# Side-chain swaps in a minibinder against thioredoxin

The target was thioredoxin from Bacillales.

Target sequence: MNDELRRKRRREAVFFYTAMCGTCKVAERMLEVAEAAGGVVPISKININFAPHFRSAWQIASVPCLVLLKDGEPDQVIYAMESVGNLYRLLQVQGGT

Starting binder sequence: PSERERRDARMRNVIEQWERRIAELPSFLRQIIAQVRARAEAAGSDGARAAAEARAARLIRLFDALERRIKDSLSEQKRMYREFKASQ

Modelled complex:
């Protein structure tokens, strides 16, 4: 498997959180449901306090935050993690509508 | 509107948002389980059907955990709102 080709063709997501964040826990459970439902892009989960460079590099204003990547670059930044249905649609491998 | 009225409105809006999160869960769960089962029927093997039922059971457990988390958050918001209203 060619990792560079996989990165360039794949859509993927990054979920940012912190340890003492109640809304992050709800968002994390929504992502667990989406993952178990299947057909979603890979989701990396990062405690932003252990990777603070993302705050400036990707302009992350708050957590919880879901960043959709296209070809390794931020394509969409989502702070409104309030609907598991909407998140599931956005996370589909074939793209959302 | 007064500062107290704006806070009242904000607190009610938060409660409504949590209520909407709960309300969508049953229909979304039914939709996803139906999709999982339909894929297994298309594959047509006993192995695929068994895997689909295991996945459905996991989904039900995950939805229960999510629903419980949301209900806990909603109850806390409602408690805070009752205290706010009682304070005049």
């Amino acid at each position: 498997m060619n990792d560079e080709l996989r990165r360039k063709r794949r859509r993927e997501a990054v979920f940012f959180y912190t340890a003492m964040c109640g809304t992050c826990k709800v968002a994390e459970r929504m992502l667990e449901v989406a993952e178990a439902a299947g057909g979603v892009v890979p989701i990396s989960k990062i405690n932003i306090n252990f990777a603070p460079h993302f705050r400036s590099a990707w302009q992350i204003a708050s957590v919880p935050c879901l960043v959709l990547l296209k070809d390794g670059e931020p394509d969409q930044v989502i702070y409104a993690m309030e609907s598991v249905g909407n998140l599931y649609r956005l996370l589909q491998v074939q793209g959302g509508t | 509107p007064s500062e107290r009225e704006r806070r009242d409105a904000r607190m009610r809006n938060v409660i409504e948002q949590w209520e909407r999160r709960i309300a969508e869960l049953p229909s979304f769960l039914r939709q996803i389980i139906a999709q999982v089962r339909a894929r297994a029927e298309a594959a047509g093997s006993d192995g695929a059907r068994a895997a689909a039922e295991a996945r459905a059971a996991r989904l039900i457990r995950l939805f229960d955990a999510l629903e419980r988390r949301i209900k806990d958050s909603l109850s806390e918001q409602k408690r805070m709102y009752r205290e706010f209203k009682a304070s005049q």

All structures and binding outcomes described here were computed, not measured.

## Design 1: Q35L/R55W/A65Q

The starting binder served as the first parent. Its Q35, on helix 1, grazed target Y88, while on helix 2 its R55 brushed target A36, A37 and G38 and its A65 lay against target R29. With the three swaps, computed binding went down sharply. Q65 gained a hydrogen bond to target R29, but L35 and W55 made only glancing contacts, and binder L62 lost target E32. These small shifts did not readily explain so large a drop.

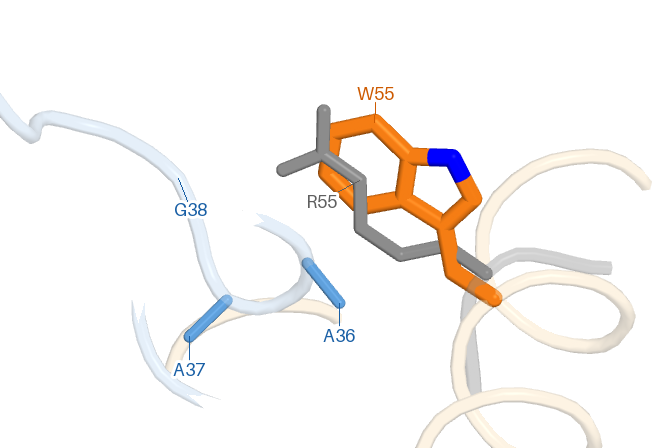
R55W near target A36, A37 and G38, with the old side chain in gray, the new one in orange and target residues in blue. Only one of the repeated predictions is pictured each time, with dashes for its possible hydrogen bonds; some don't hold up in repeat predictions, and the text doesn't count them.

## Design 2: R21K/I32L/L62I

Binder R21 formed a salt bridge with target E82, I32 rested on target A37 and Y88, and L62 met target E32. Predicted binding was essentially unchanged by the swaps, and the parent was retained. K21 kept the bridge and reached target M30, L32 kept both partners, and I62 added target V33. Conserving charge and hydrophobic character probably preserved the interface.

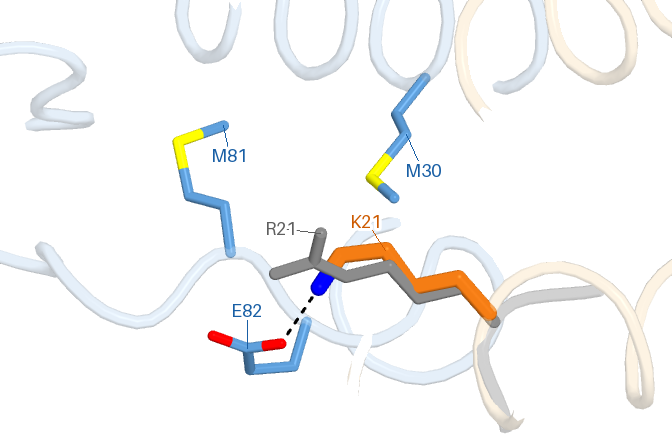
R21K beside target M30, M81 and E82.

## Design 3: I32W/L59G

Binder I32 and L59 converged on target A37 from different helices, the former also meeting target Y88 and the latter target A36. The modelled interface deteriorated severely, and the binder could not be placed reliably. Tryptophan may have crowded the site, while glycine removed a nonpolar side chain and may have loosened helix 2.

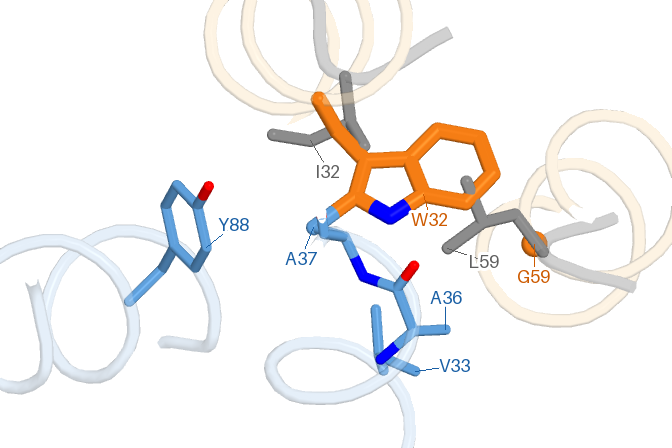
I32W/L59G with target V33, A36, A37 and Y88.

## Design 4: W18F/R58V

On helix 1, binder W18 leaned on target V26; on helix 2, R58 only skimmed target A36. Predicted binding was weaker after the swaps. F18 found no lasting contact, and V58 remained marginal. The smaller ring probably could not span the distance to the target's valine.

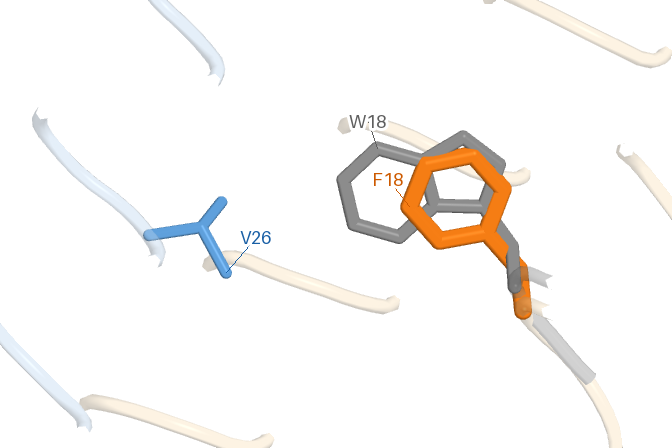
W18F next to target V26.

## Design 5: E24V/L59W

Binder E24, on helix 1, hydrogen-bonded to target S83 and the backbone of V84, while L59 covered target A36 and A37. The pair of swaps was predicted to impair binding greatly. No dependable arrangement of the complex emerged. Valine's side chain cannot form hydrogen bonds, and tryptophan may have been too bulky against the target helix, so either could have contributed.

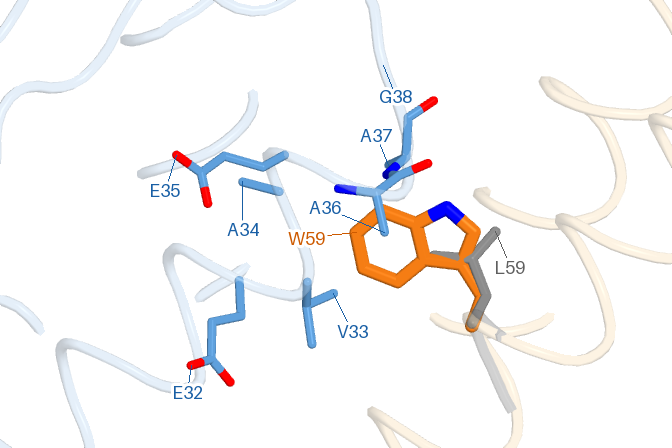
L59W laid onto the parent's pose, along target residues E32 to G38.

## Design 6: F28M/I70E

The ring of binder F28, on helix 1, sat against target V84, G85 and Y88, and I70, on helix 2, lightly touched target V26 and M30. Computed binding fell steeply, leaving the binder's position uncertain. Plausible causes were the loss of a flat ring over the target's glycine and the arrival of a charge beside nonpolar side chains.

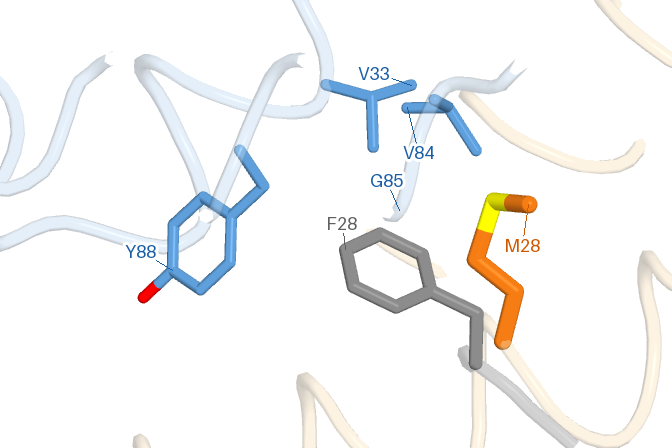
F28M superimposed on the parent's pose, with target V33, V84, G85 and Y88.

## Design 7: R21K/L66A

Binder R21 paired with target E82, and L66, on helix 2, nestled against target R29 and M30. Predicted binding was much reduced, and the model was too uncertain to assign contacts. Because R21K had been tolerated in design 2, suspicion fell on L66A, which may have left a hollow in the interface.

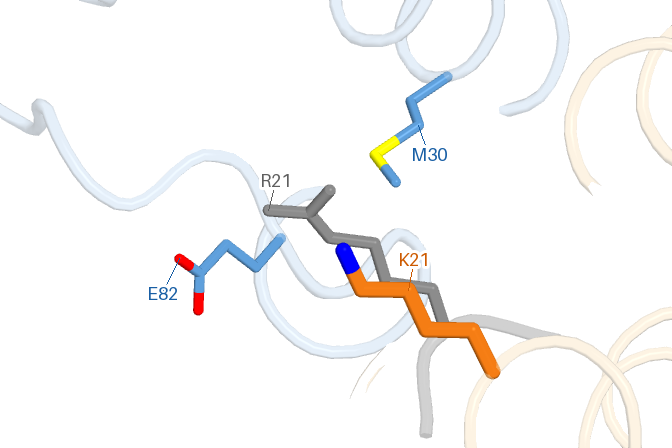
R21K overlaid on the parent's pose, near target M30 and E82.

## Design 8: R21Q/S73H

These swaps replaced binder R21, the salt-bridge partner of target E82, and S73, which just reached target V26 from helix 2. Predicted binding was improved, and this design became the parent.

Q21 lay against target E82 and S83, and H73 against target T23 and V26. Nearby, binder Q17 gained contact with target E82, and W18 with target M30 and E82, although binder E24 lost its hydrogen bond to target S83. Broader packing apparently outweighed the lost polar interactions, which often contribute little when exposed to water. The share of each swap could not be separated.

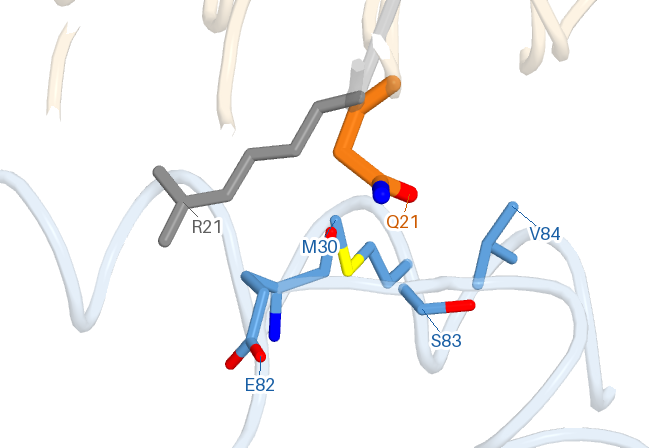
R21Q among target M30, E82, S83 and V84.

## Design 9: Q17M/W18T/R55Q

In the new parent, binder Q17 touched target E82, W18 spanned target V26, M30 and E82, and R55 hydrogen-bonded to the target backbone at A36 and A37. Computed binding went down with the swaps. M17 kept its partner, but T18 made no persistent contact, Q55 bonded only to target A36, and binder Q21 lost target S83. As in design 4, removing the large indole ring was a likely cost.

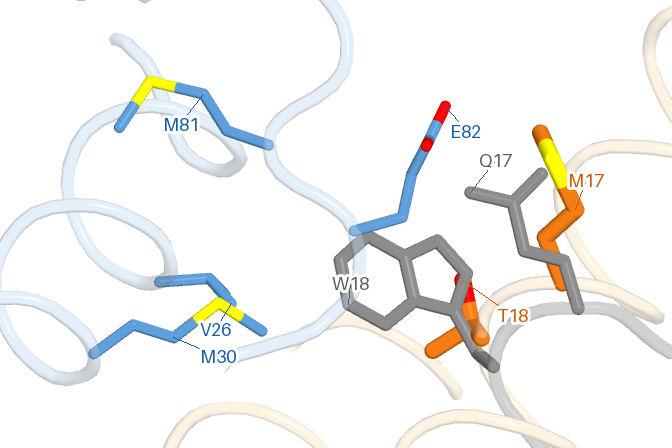
W18T/Q17M with target V26, M30, M81 and E82.

## Design 10: L62K/H73N

Binder L62 contacted target E32, and H73 covered target T23 and V26. The modelled interface deteriorated when both were replaced. K62 settled against target V33 without forming a salt bridge to E32, and N73 retained only target V26. Reduced coverage by asparagine, or a charge beside the target's valine, may have been responsible.

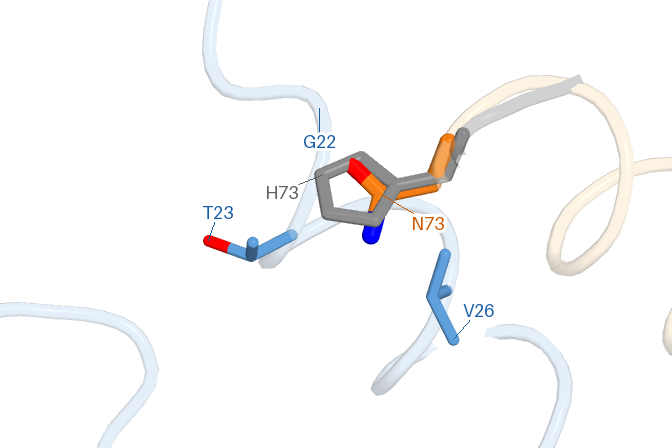
H73N beside target G22, T23 and V26.

## Design 11: Q21R/L62Q/A65V

Binder Q21 rested on target E82 and S83, L62 met target E32, and A65 now only grazed target R29. Predicted binding was far weaker for this combination. R21 kept both loop contacts without recovering its salt bridge, and V65 pressed against target R29. However, Q62 made only faint contacts, and binder Q17 lost target E82. Looser packing at these two places may have contributed.

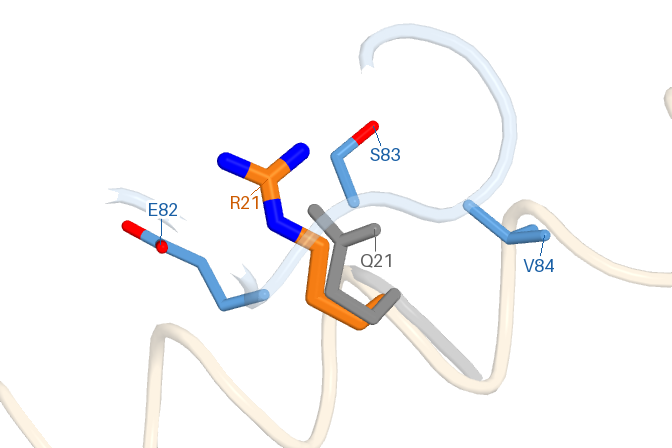
Q21R facing target E82, S83 and V84.

## Design 12: Q17R/Q21S/L59W

Binder Q17 and Q21 both touched target E82, with Q21 also on target S83, and L59 lay over target A36 and A37. Computed binding dropped markedly, even though R17 formed a salt bridge with target E82 and S21 hydrogen-bonded to its backbone. W59 stayed on the two alanines, but binder I32 lost target A37 and Y88, and binder R69 lost target K25. The tryptophan may have wedged the surfaces apart, a reading consistent with design 5.

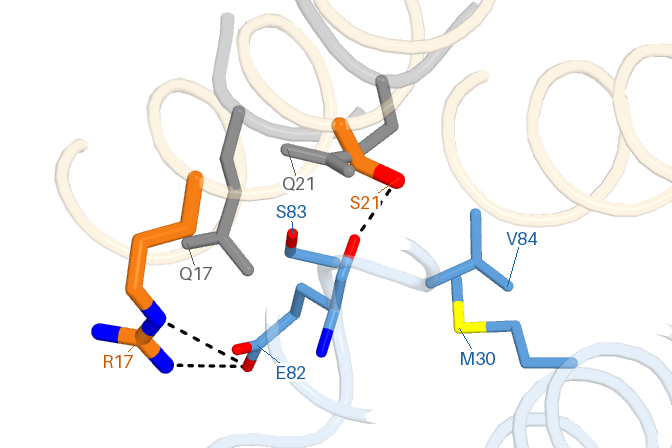
Q21S/Q17R with target M30, E82, S83 and V84.

## Design 13: L25V/L66A

Binder L25, on helix 1, brushed target V84, whereas L66 sat among target R29, M30, V33 and V84. Shortening both was predicted to impair binding severely, and no trustworthy placement was found. Together with design 7, this suggested that leucine 66 filled a central hydrophobic site, though L66A was never tested alone.

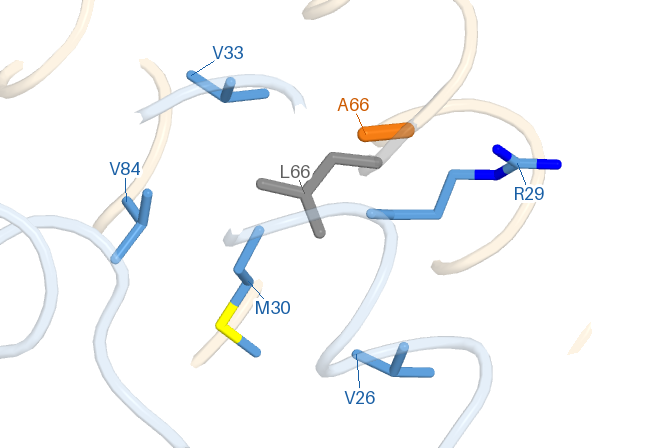
L66A amid target V26, R29, M30, V33 and V84.

## Design 14: W18Y/L62N/I70M

Binder W18 reached target V26, M30 and E82, L62 touched target E32, and I70 leaned on target V26. Predicted binding was reduced by the swaps. Y18 held only target V26, N62 shifted to target V33, and M70 added target M30. The methionine apparently did not make up for a smaller ring at 18 and a polar group at 62.

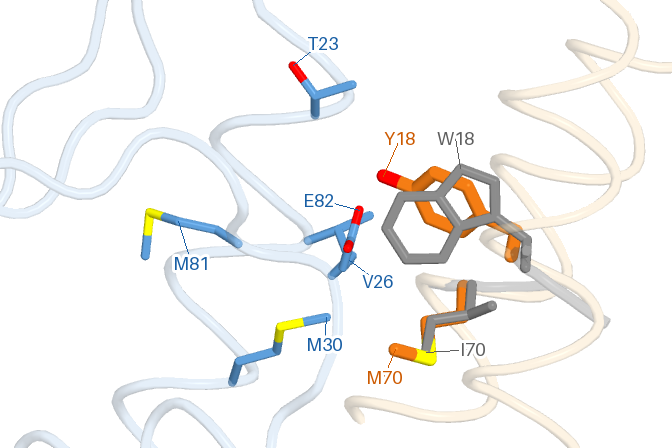
W18Y/I70M near target T23, V26, M30, M81 and E82.

## Design 15: F63Y/A65D

On helix 2, binder F63 lay against target V33, and A65 skimmed target R29. With both swapped, computed binding declined. D65 formed a salt bridge with target R29, but Y63 scarcely reached target V33, binder R69 lost target K25 and V26, and binder Q17 lost target E82. The new charge pair seemed insufficient to offset the disturbed packing.

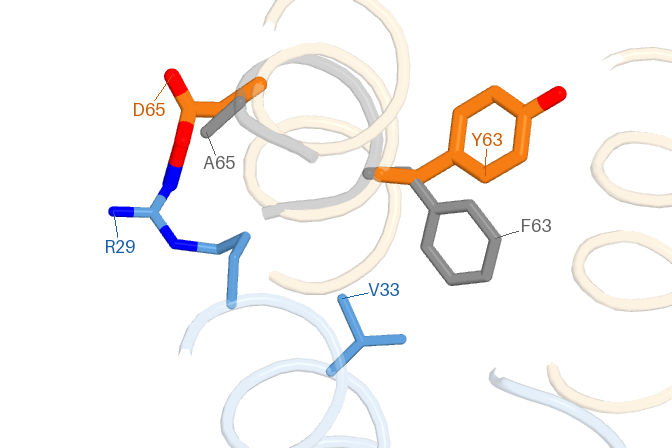
A65D/F63Y opposite target R29 and V33.

## Design 16: Q17L/L29R/L62A

Binder Q17 touched target E82 and L62 touched target E32, while L29, on helix 1, had no stable target partner. The modelled interface improved, and all three swaps passed into the next parent. L17 stayed on target E82, binder R29 made no lasting contact, and A62 lay against target V33. A small, helix-favoring alanine may have allowed a closer fit, but the contacts changed too little to explain the gain or assign it to one swap.

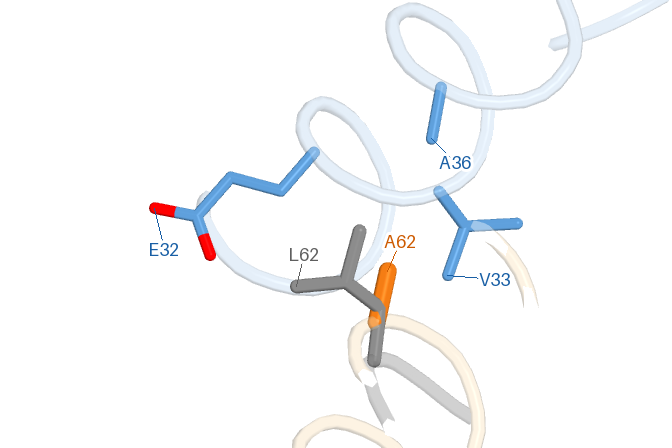
L62A beside target E32, V33 and A36.

## Design 17: V36I/R55Y/R69I

Binder V36, on helix 1, rested on target A37, and R55 grazed target A36, A37 and G38. Binder R69 stretched across target K25, V26 and R29, close to two like charges. Predicted binding was weaker after the swaps. I69 kept those contacts without the repulsion, and Y55 hydrogen-bonded to the target backbone at A36 and A37. Yet binder I36 lost its contact and A62 left target V33, so poorer packing may have outweighed the gains.

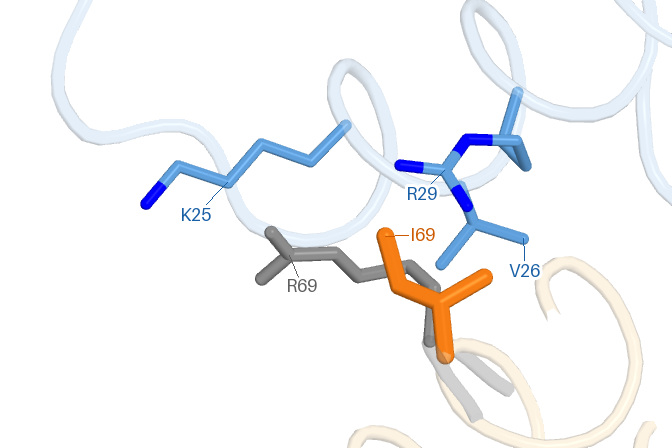
R69I against target K25, V26 and R29.

## The resulting binder: Q17L/R21Q/L29R/L62A/S73H

Design 16, which also carried the swaps of design 8, was the best overall. Its predicted binding was far stronger than that of the starting binder, and its interface was modelled with confidence.

Final sequence: PSERERRDARMRNVIELWERQIAELPSFRRQIIAQVRARAEAAGSDGARAAAEARAARLIRAFDALERRIKDHLSEQKRMYREFKASQ

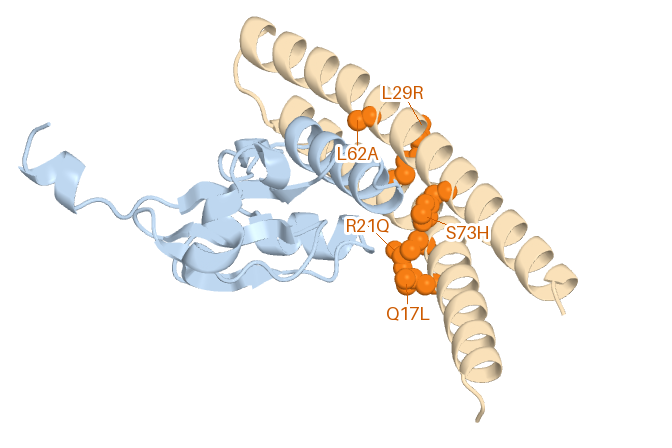
The whole final complex, with the target in pale blue, the binder in pale orange and side chains that differ from the start as orange spheres.

## What the target wanted from a binder

The predictions favored close nonpolar packing over target V26, M30, V33, A37, V84 and Y88. On the binder, that meant tryptophan at 18, phenylalanine at 28 and 63, leucine at 59 and 66, and medium aliphatic side chains at 32 and 36. Around this core, the best design had histidine at 73 over target G22, T23 and V26, leucine at 17 and glutamine at 21 against the target's E82 loop, and alanine at 62. Binder Q35 and R39 supplied hydrogen bonds to target Y88 and the A37 backbone, respectively.

Predicted binding suffered in designs that shrank binder W18 or L66, put tryptophan at 32 or 59, or placed polar side chains at 62, 63 or 70. Because swaps always came in groups, these preferences remained inferences. New salt bridges to target E82 or R29 did not rescue designs that lost packing elsewhere, so the predictions favored preserving the fit over adding complementary charges.